The target is a bacterial type II toxin-antitoxin system HicA family toxin.

Target sequence: MNTERLLRKIKQGNVNNVALADLHRLLVGLGFDLARVRGSHHVYSHLECREIVNVQEVGGQAKPYQVRQIAHLIDRYNLELEA

Starting nanobody (VHH), numbered sequentially along the chain: QVQLQESGGGLVQPGGSLRLSCAASGSTSDILATGWYRQAPGKQREQVATIGARGSTNYADSVKGRFTISRDNAKNTVYLQMNSLKPEDTAVYYCNARYLSGTSGLPDSWGQGTQVTVSS

Backbone model:
Amino acid sequence: MNTERLLRKIKQGNVNNVALADLHRLLVGLGFDLARVRGSHHVYSHLECREIVNVQEVGGQAKPYQVRQIAHLIDRYNLELEA
Amino acid sequence: QVQLQESGGGLVQPGGSLRLSCAASGSTSDILATGWYRQAPGKQREQVATIGARGSTNYADSVKGRFTISRDNAKNTVYLQMNSLKPEDTAVYYCNARYLSGTSGLPDSWGQGTQVTVSS
Repeated sequence: MNTERLLRKIKQGNVNNVALADLHRLLVGLGFDLARVRGSHHVYSHLECREIVNVQEVGGQAKPYQVRQIAHLIDRYNLELEA
Repeated sequence: QVQLQESGGGLVQPGGSLRLSCAASGSTSDILATGWYRQAPGKQREQVATIGARGSTNYADSVKGRFTISRDNAKNTVYLQMNSLKPEDTAVYYCNARYLSGTSGLPDSWGQGTQVTVSS
């Protein structure tokens, strides 16, 4: 799924069936930087808004509660895809 | 696919300095983070320092203030400047890169390792 379509999907509350690879691309596109990896946990930080997001891989998909946390951060900080 | 080649290890006296290099080749534009890890005999491999694609850095508490990670994008090379070295820094140091792949989550690549020995 392309990054713009994924962004619209999760902002509308559709947080299920999100491929982990697509979520990693979305986070990078929103300005997050991969700060730490421990096992299946990928910790992202956003230098401008100082938020930290943990992404855990299970079966190639992101957990819905983590996608929901990301959607909330996008709305709270009005995060936009970078050009 | 990303390949990593390490250099710069060696024998140094306590208080001395070394600079490790990790040259990346292959799909380097897909790299999200590059880091240095170390493993001493009988111990688990531990993270030493990482640098993200946007330049954020993270350090293990044991090396903060003494080690600096940096990147030269023109050379696709990440450096670890190690100052004020102590005997407990003795380990094999490995470079690791995490990168995007169209068929996987975040696969990684490891370098071969370079020995750092801090001894009188």

All structures and binding effects here are model predictions, and experiments might show otherwise.

The first design is Arg54Asn/Leu106Asn. The binder's Arg54, in CDR2, hydrogen-bonds to the backbone of target Val28 and Phe32 and forms a salt bridge with Glu82. Its Leu106, in CDR3, packs against target His24, Leu34 and His42. The variant is predicted to be a severely compromised binder, and the starting design remains the incumbent. No reliable pose emerges. Asparagine lacks both arginine's reach and leucine's hydrophobicity, so either substitution could be responsible.

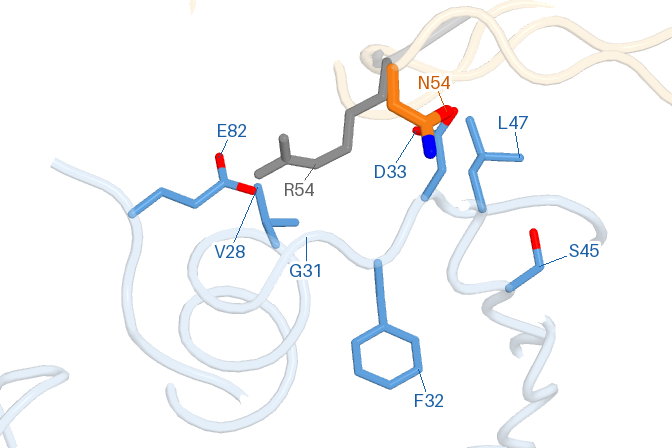
Arg54Asn overlaid on the incumbent's pose near target Val28, Phe32 and Glu82, with the old side chain gray, the new one orange and target residues blue. Here and below, any dashes link polar atoms that lie close in one sampled model; only those that persist from model to model count as bonds in the text.

Leu100Thr changes a CDR3 residue that rests against the target's helical Arg25. Incorporating it is expected to reduce affinity sharply. The complex cannot be modelled with confidence, perhaps because the shorter, more polar threonine covers less of the helix.

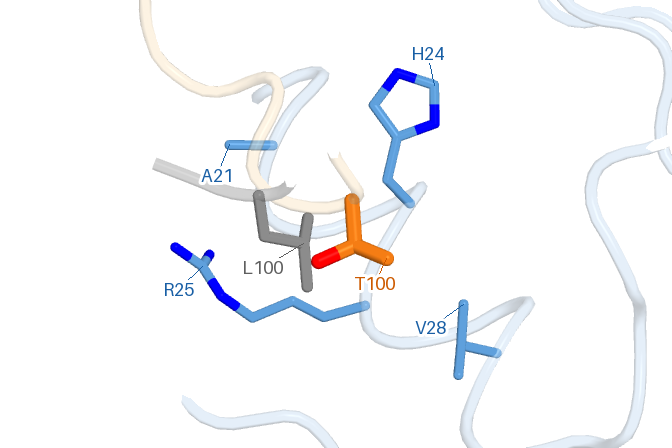
Leu100Thr overlaid on the incumbent's pose, with target Ala21, His24, Arg25 and Val28.

Ser56Arg replaces a CDR2 serine that hydrogen-bonds to target Asp33 through both backbone and side chain, and touches Leu47. Applied to the incumbent, it strongly disfavors predicted binding. No dependable pose is found. Although arginine complements aspartate in charge, it is probably too long for this close contact.

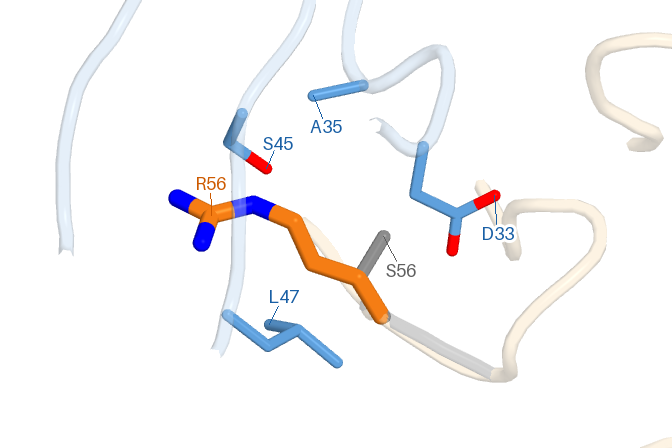
Ser56Arg overlaid on the incumbent's pose, with target Asp33, Ala35 and Leu47.

Ser104Leu/Leu106Thr alters two CDR3 residues: Ser104 grazes target Ala21, and Leu106 lies against His24, Leu34 and His42. Relative to the incumbent, the pair greatly weakens the modelled association. The binder's placement becomes uncertain, and added bulk at 104 cannot be separated from lost packing at 106.

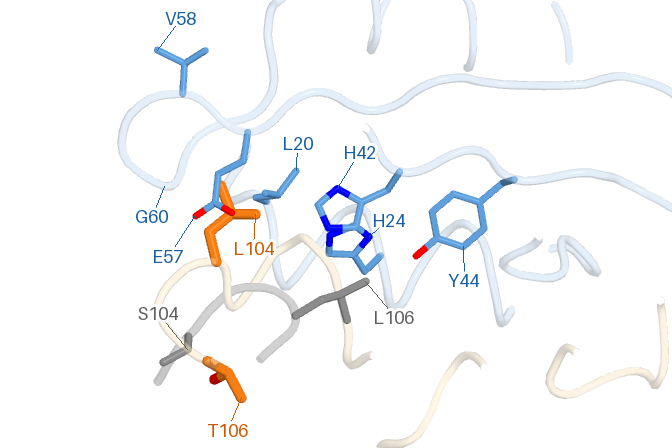
Ser104Leu/Leu106Thr overlaid on the incumbent's pose, with target His24, His42, Glu57 and Gly60.

Gly52His adds a ring where CDR2 only brushes target Asp33 and Leu34. The variant behaves in prediction as a badly compromised binder, with no trustworthy pose. The ring may crowd the target strand or distort a loop that relies on glycine's flexibility.

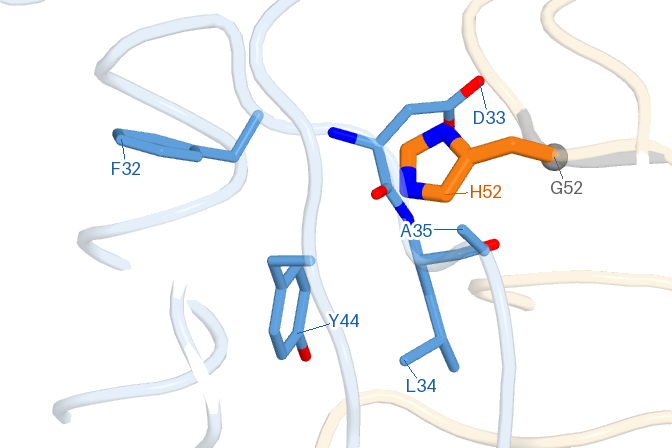
Gly52His overlaid on the incumbent's pose, with target Asp33, Leu34 and Ala35.

In Ala53Leu/Asn58Gly, the binder's Ala53 has a backbone hydrogen bond to target Asp33, while Asn58 hardly reaches Ala35. Incorporating both is predicted to cut affinity substantially. No convincing complex forms. Glycine might loosen the strand leaving CDR2, but the old contacts do not single out either substitution.

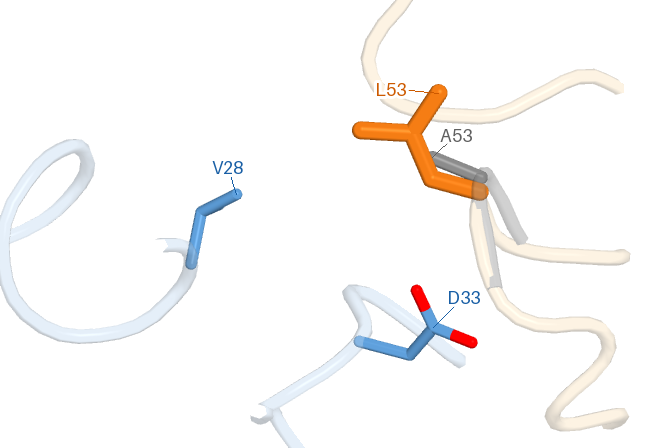
Ala53Leu, with target Val28 and Asp33.

Leu32Arg/Gly102Pro replaces a CDR1 leucine nestled against target Val28 and Leu34, and a CDR3 glycine that skims Arg25. Applied to the incumbent, the pair heavily disfavors computed binding and leaves the pose unresolved. A charge on a hydrophobic patch is a plausible cause, as is proline's restriction of the loop.

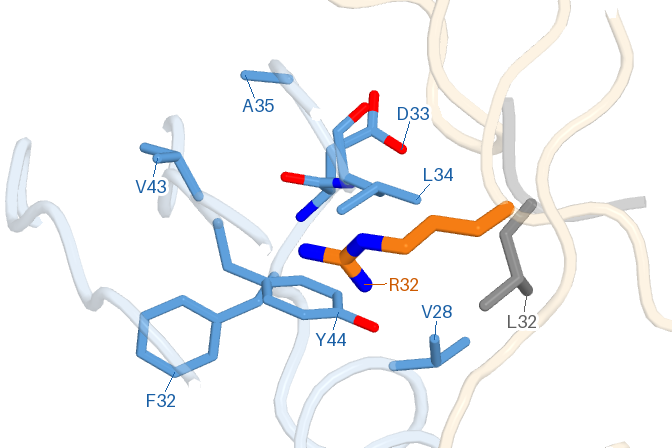
Leu32Arg overlaid on the incumbent's pose, with target Val28, Phe32 and Leu34.

Leu106Ala trims the binder side chain that contacts target His24, Leu34 and His42. Relative to the incumbent, it markedly weakens the predicted association. There is no reliable pose, suggesting that this version of CDR3 depends on the leucine's packing.

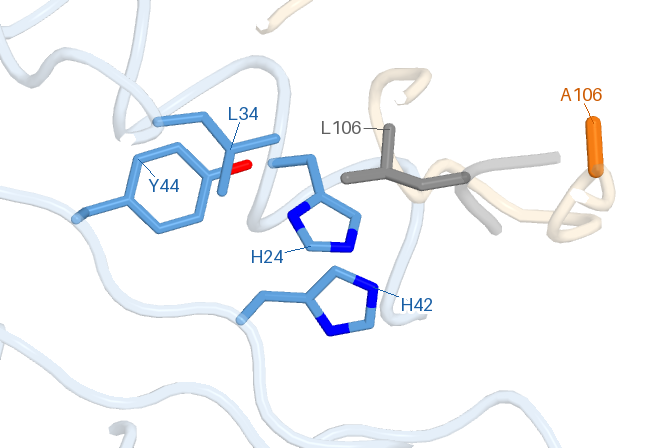
Leu106Ala overlaid on the incumbent's pose, with target His24, Leu34, His42 and Tyr44.

Arg54Tyr puts an aromatic ring in place of the binder arginine that engages target Glu82 and the Val28 and Phe32 backbone. The variant is modelled as a much poorer binder and cannot be placed confidently. Tyrosine is large, but presumably cannot replace the positive charge and multiple hydrogen-bond donors.

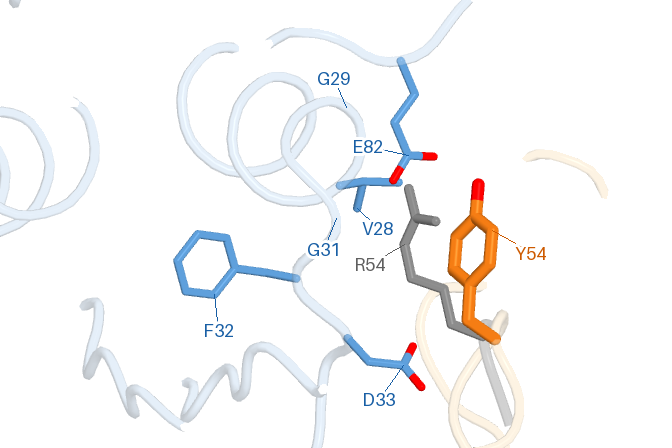
Arg54Tyr overlaid on the incumbent's pose, with target Val28, Gly31, Phe32 and Glu82.

Leu106Lys brings a charge to the binder's contact with target His24, Leu34 and His42. Incorporating it is expected to lower affinity steeply. The pose is again uncertain. Asparagine, threonine, alanine and lysine may all lack the hydrophobic bulk this loop currently uses.

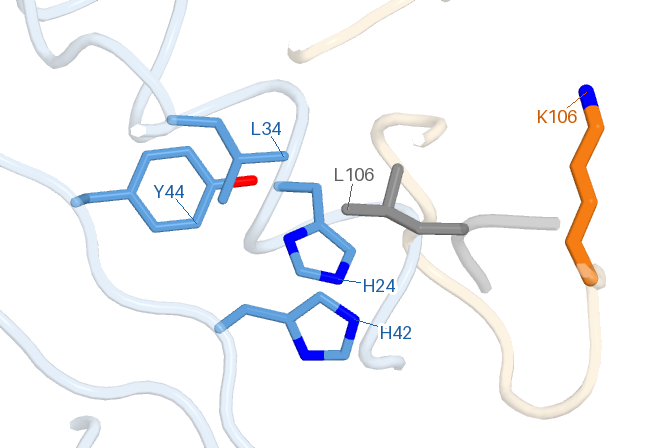
Leu106Lys overlaid on the incumbent's pose, with target His24, Leu34, His42 and Tyr44.

Asn58Asp/Arg98Leu changes the CDR2 asparagine near target Ala35 and a CDR3 arginine lying on Leu34 and Val37. Applied to the incumbent, the pair favors predicted binding, and this design becomes the incumbent. Asp58 packs against target Arg36 and forms salt bridges with Arg36 and Arg38. Leu98 keeps the Val37 contact, while the binder's Thr50 loses its hydrogen bond to the target's Ala35 backbone. Adding an acid and removing a base both plausibly suit this arginine-rich strand, so neither gets sole credit.

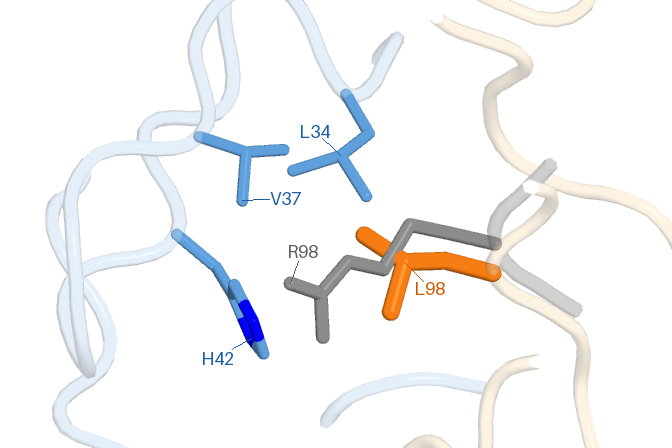
Arg98Leu, with target Leu34, Val37 and His42.

Arg54Glu/Thr57Asn reverses the charge facing target Glu82 and changes a CDR2 threonine that just reaches Ala35. Relative to the incumbent, it greatly weakens the computed association, with no credible pose. Glutamate would likely be repelled by target Glu82 and Asp33. That fits the other losses at position 54, though Thr57Asn may contribute.

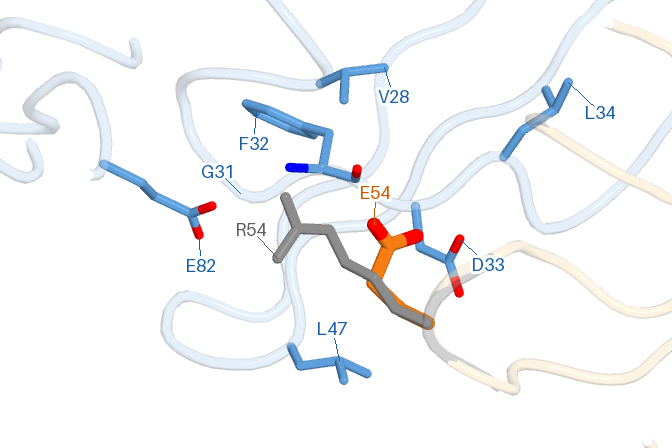
Arg54Glu overlaid on the incumbent's pose, with target Phe32, Asp33 and Glu82.

In Leu100Gly/Ser101Arg, the binder's Leu100 now sits against target His24, and Ser101 lightly touches Ala21 and Arg25. The variant is predicted to be a seriously compromised binder. Gly100 makes a backbone hydrogen bond to target Arg25 and the binder's Leu32 gains contact with His24, but Arg101 lies close to the like-charged Arg25. Repulsion and lost leucine packing probably outweigh the gains.

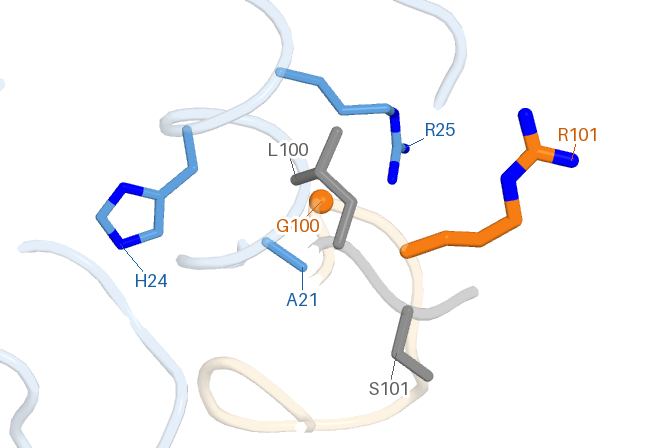
Leu100Gly/Ser101Arg, with target Ala21, His24 and Arg25.

Thr57Phe enlarges a CDR2 residue in marginal contact with target Ala35. Incorporating it is predicted to leave affinity about the same, and the incumbent stays. The phenylalanine is just as peripheral, so its ring apparently finds little to pack against.

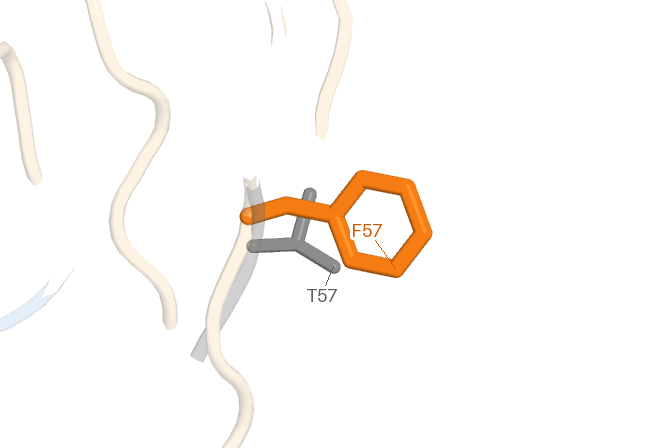
Thr57Phe, with no target residue near enough to be drawn.

Leu106Ala/Pro107Ile changes adjacent CDR3 residues. Leu106 now contacts target His24 and His42 and makes a backbone hydrogen bond to Glu57, while Pro107 has no persistent target contact. Applied to the incumbent, the pair favors modelled binding and is carried forward. Ala106 keeps the Glu57 bond, and Ile107 makes no lasting contact. The binder's Leu32 shifts from target Val28 and Leu34 to His24, and its Leu98 from Val37 to His42. These leucines thus take over the histidines that Leu106 covered. Leu106Ala alone was strongly unfavorable in the starting design, so the removal of proline, the earlier Asn58Asp/Arg98Leu or both may permit this repacking.

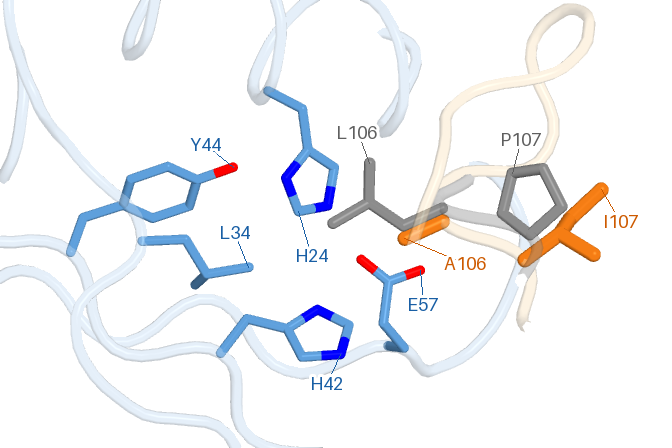
Leu106Ala/Pro107Ile, with target His24, Leu34, His42 and Glu57.

Ala53Ile enlarges the CDR2 residue whose backbone bonds to target Asp33. Relative to the incumbent, it strengthens the predicted association and is adopted. The hydrogen bond persists, and the binder's Leu32 regains target Leu34. Ile53 adds no direct packing, so it may act by settling the neighboring loops. The earlier loss with Ala53Leu/Asn58Gly therefore need not reflect bulk at 53.

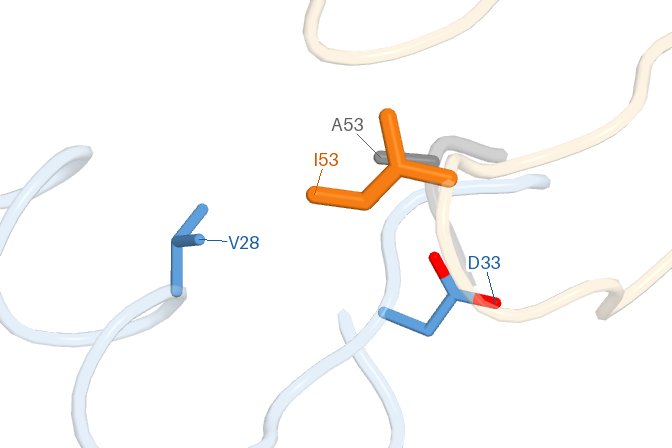
Ala53Ile, with target Val28 and Asp33.

In Thr50Phe/Leu100Asp, the binder's Thr50 grazes target Ala35, and Leu100 now spans Ala21, His24 and Arg25. The variant is computed to be a far weaker binder, without a dependable pose. Aspartate could pair with Arg25 but gives up hydrophobic coverage, as threonine and glycine did. Crowding by Phe50 is also possible.

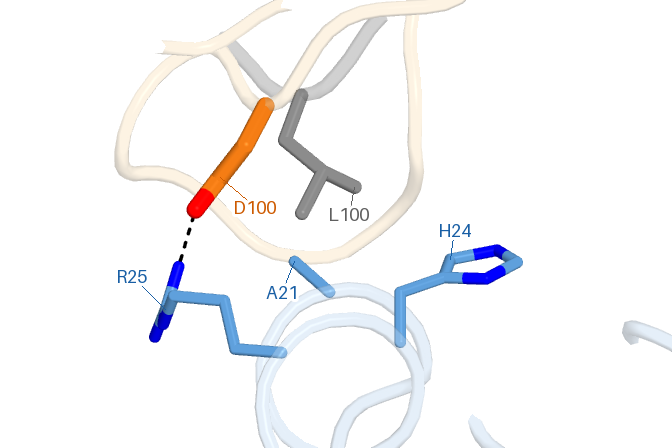
Leu100Asp, with target Ala21, His24 and Arg25.

Thr57Met/Leu100Ile changes the binder threonine at the edge of target Ala35 and the leucine across Ala21, His24 and Arg25. Incorporating both is expected to make little difference to affinity, and the incumbent stays. Met57 has no consistent target contact, while Ile100 preserves the leucine's contacts, suggesting that hydrophobic size matters more here than branching.

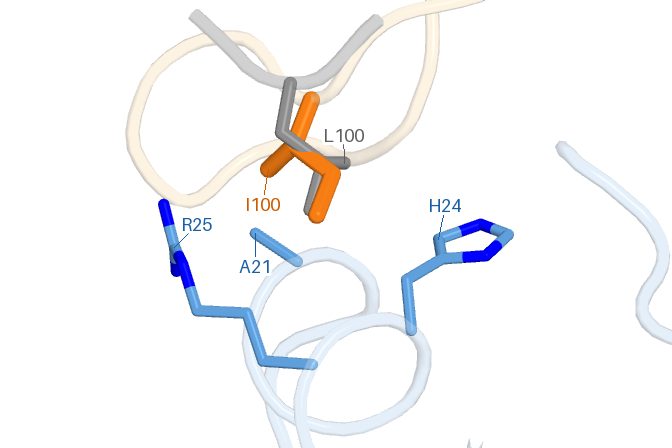
Leu100Ile, with target Ala21, His24 and Arg25.

The best design carries Ala53Ile/Asn58Asp/Arg98Leu/Leu106Ala/Pro107Ile. It is predicted to bind far better than the start, with a confidently modelled interface.

Final sequence: QVQLQESGGGLVQPGGSLRLSCAASGSTSDILATGWYRQAPGKQREQVATIGIRGSTDYADSVKGRFTISRDNAKNTVYLQMNSLKPEDTAVYYCNALYLSGTSGAIDSWGQGTQVTVSS

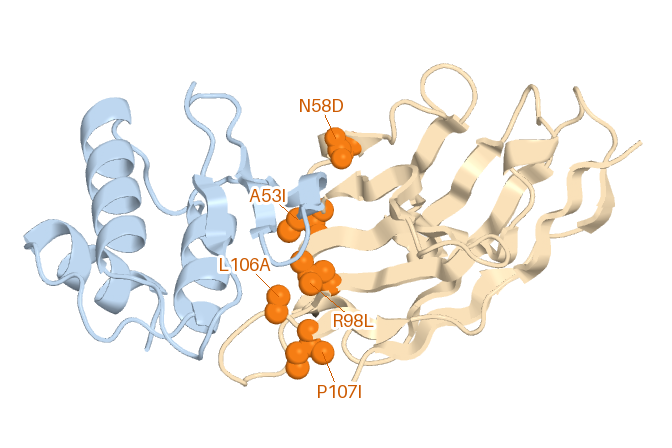
The final complex, with the target pale blue, the binder pale orange and side chains that differ from the start as orange spheres.

Against this target, the predictions favor a CDR2 whose backbone at positions 53 to 56 hydrogen-bonds to target Asp33. On the binder, they favor glycine at 52, isoleucine over alanine at 53, a small hydrogen-bonding serine at 56, and arginine at 54 to reach target Glu82 and the backbone of Val28, Gly31 and Phe32. An acid at 58 complements target Arg36 and Arg38, although it was tested only together with Leu98.

The rest of the interface is largely hydrophobic. Binder Leu32 and Ala33 cover target Leu34, with Leu32 also on His24. Leu98 covers target Leu34 and His42, and leucine or isoleucine at 100 lies across Ala21, His24 and Arg25. Binder position 106 bonds to target Glu57 through its backbone, and alanine is favored there only in the background containing Asp58, Leu98 and Ile107. Position 57 offers little to gain.

The predictions argue against replacing the binder's Arg54, placing bulky residues at 52 or 56, making 100 small or polar, and changing Leu106 alone in the starting loop. Less certainly, since the substitutions came in pairs, they also disfavor positive charge at binder position 32 or at 101, beside the target's Arg25.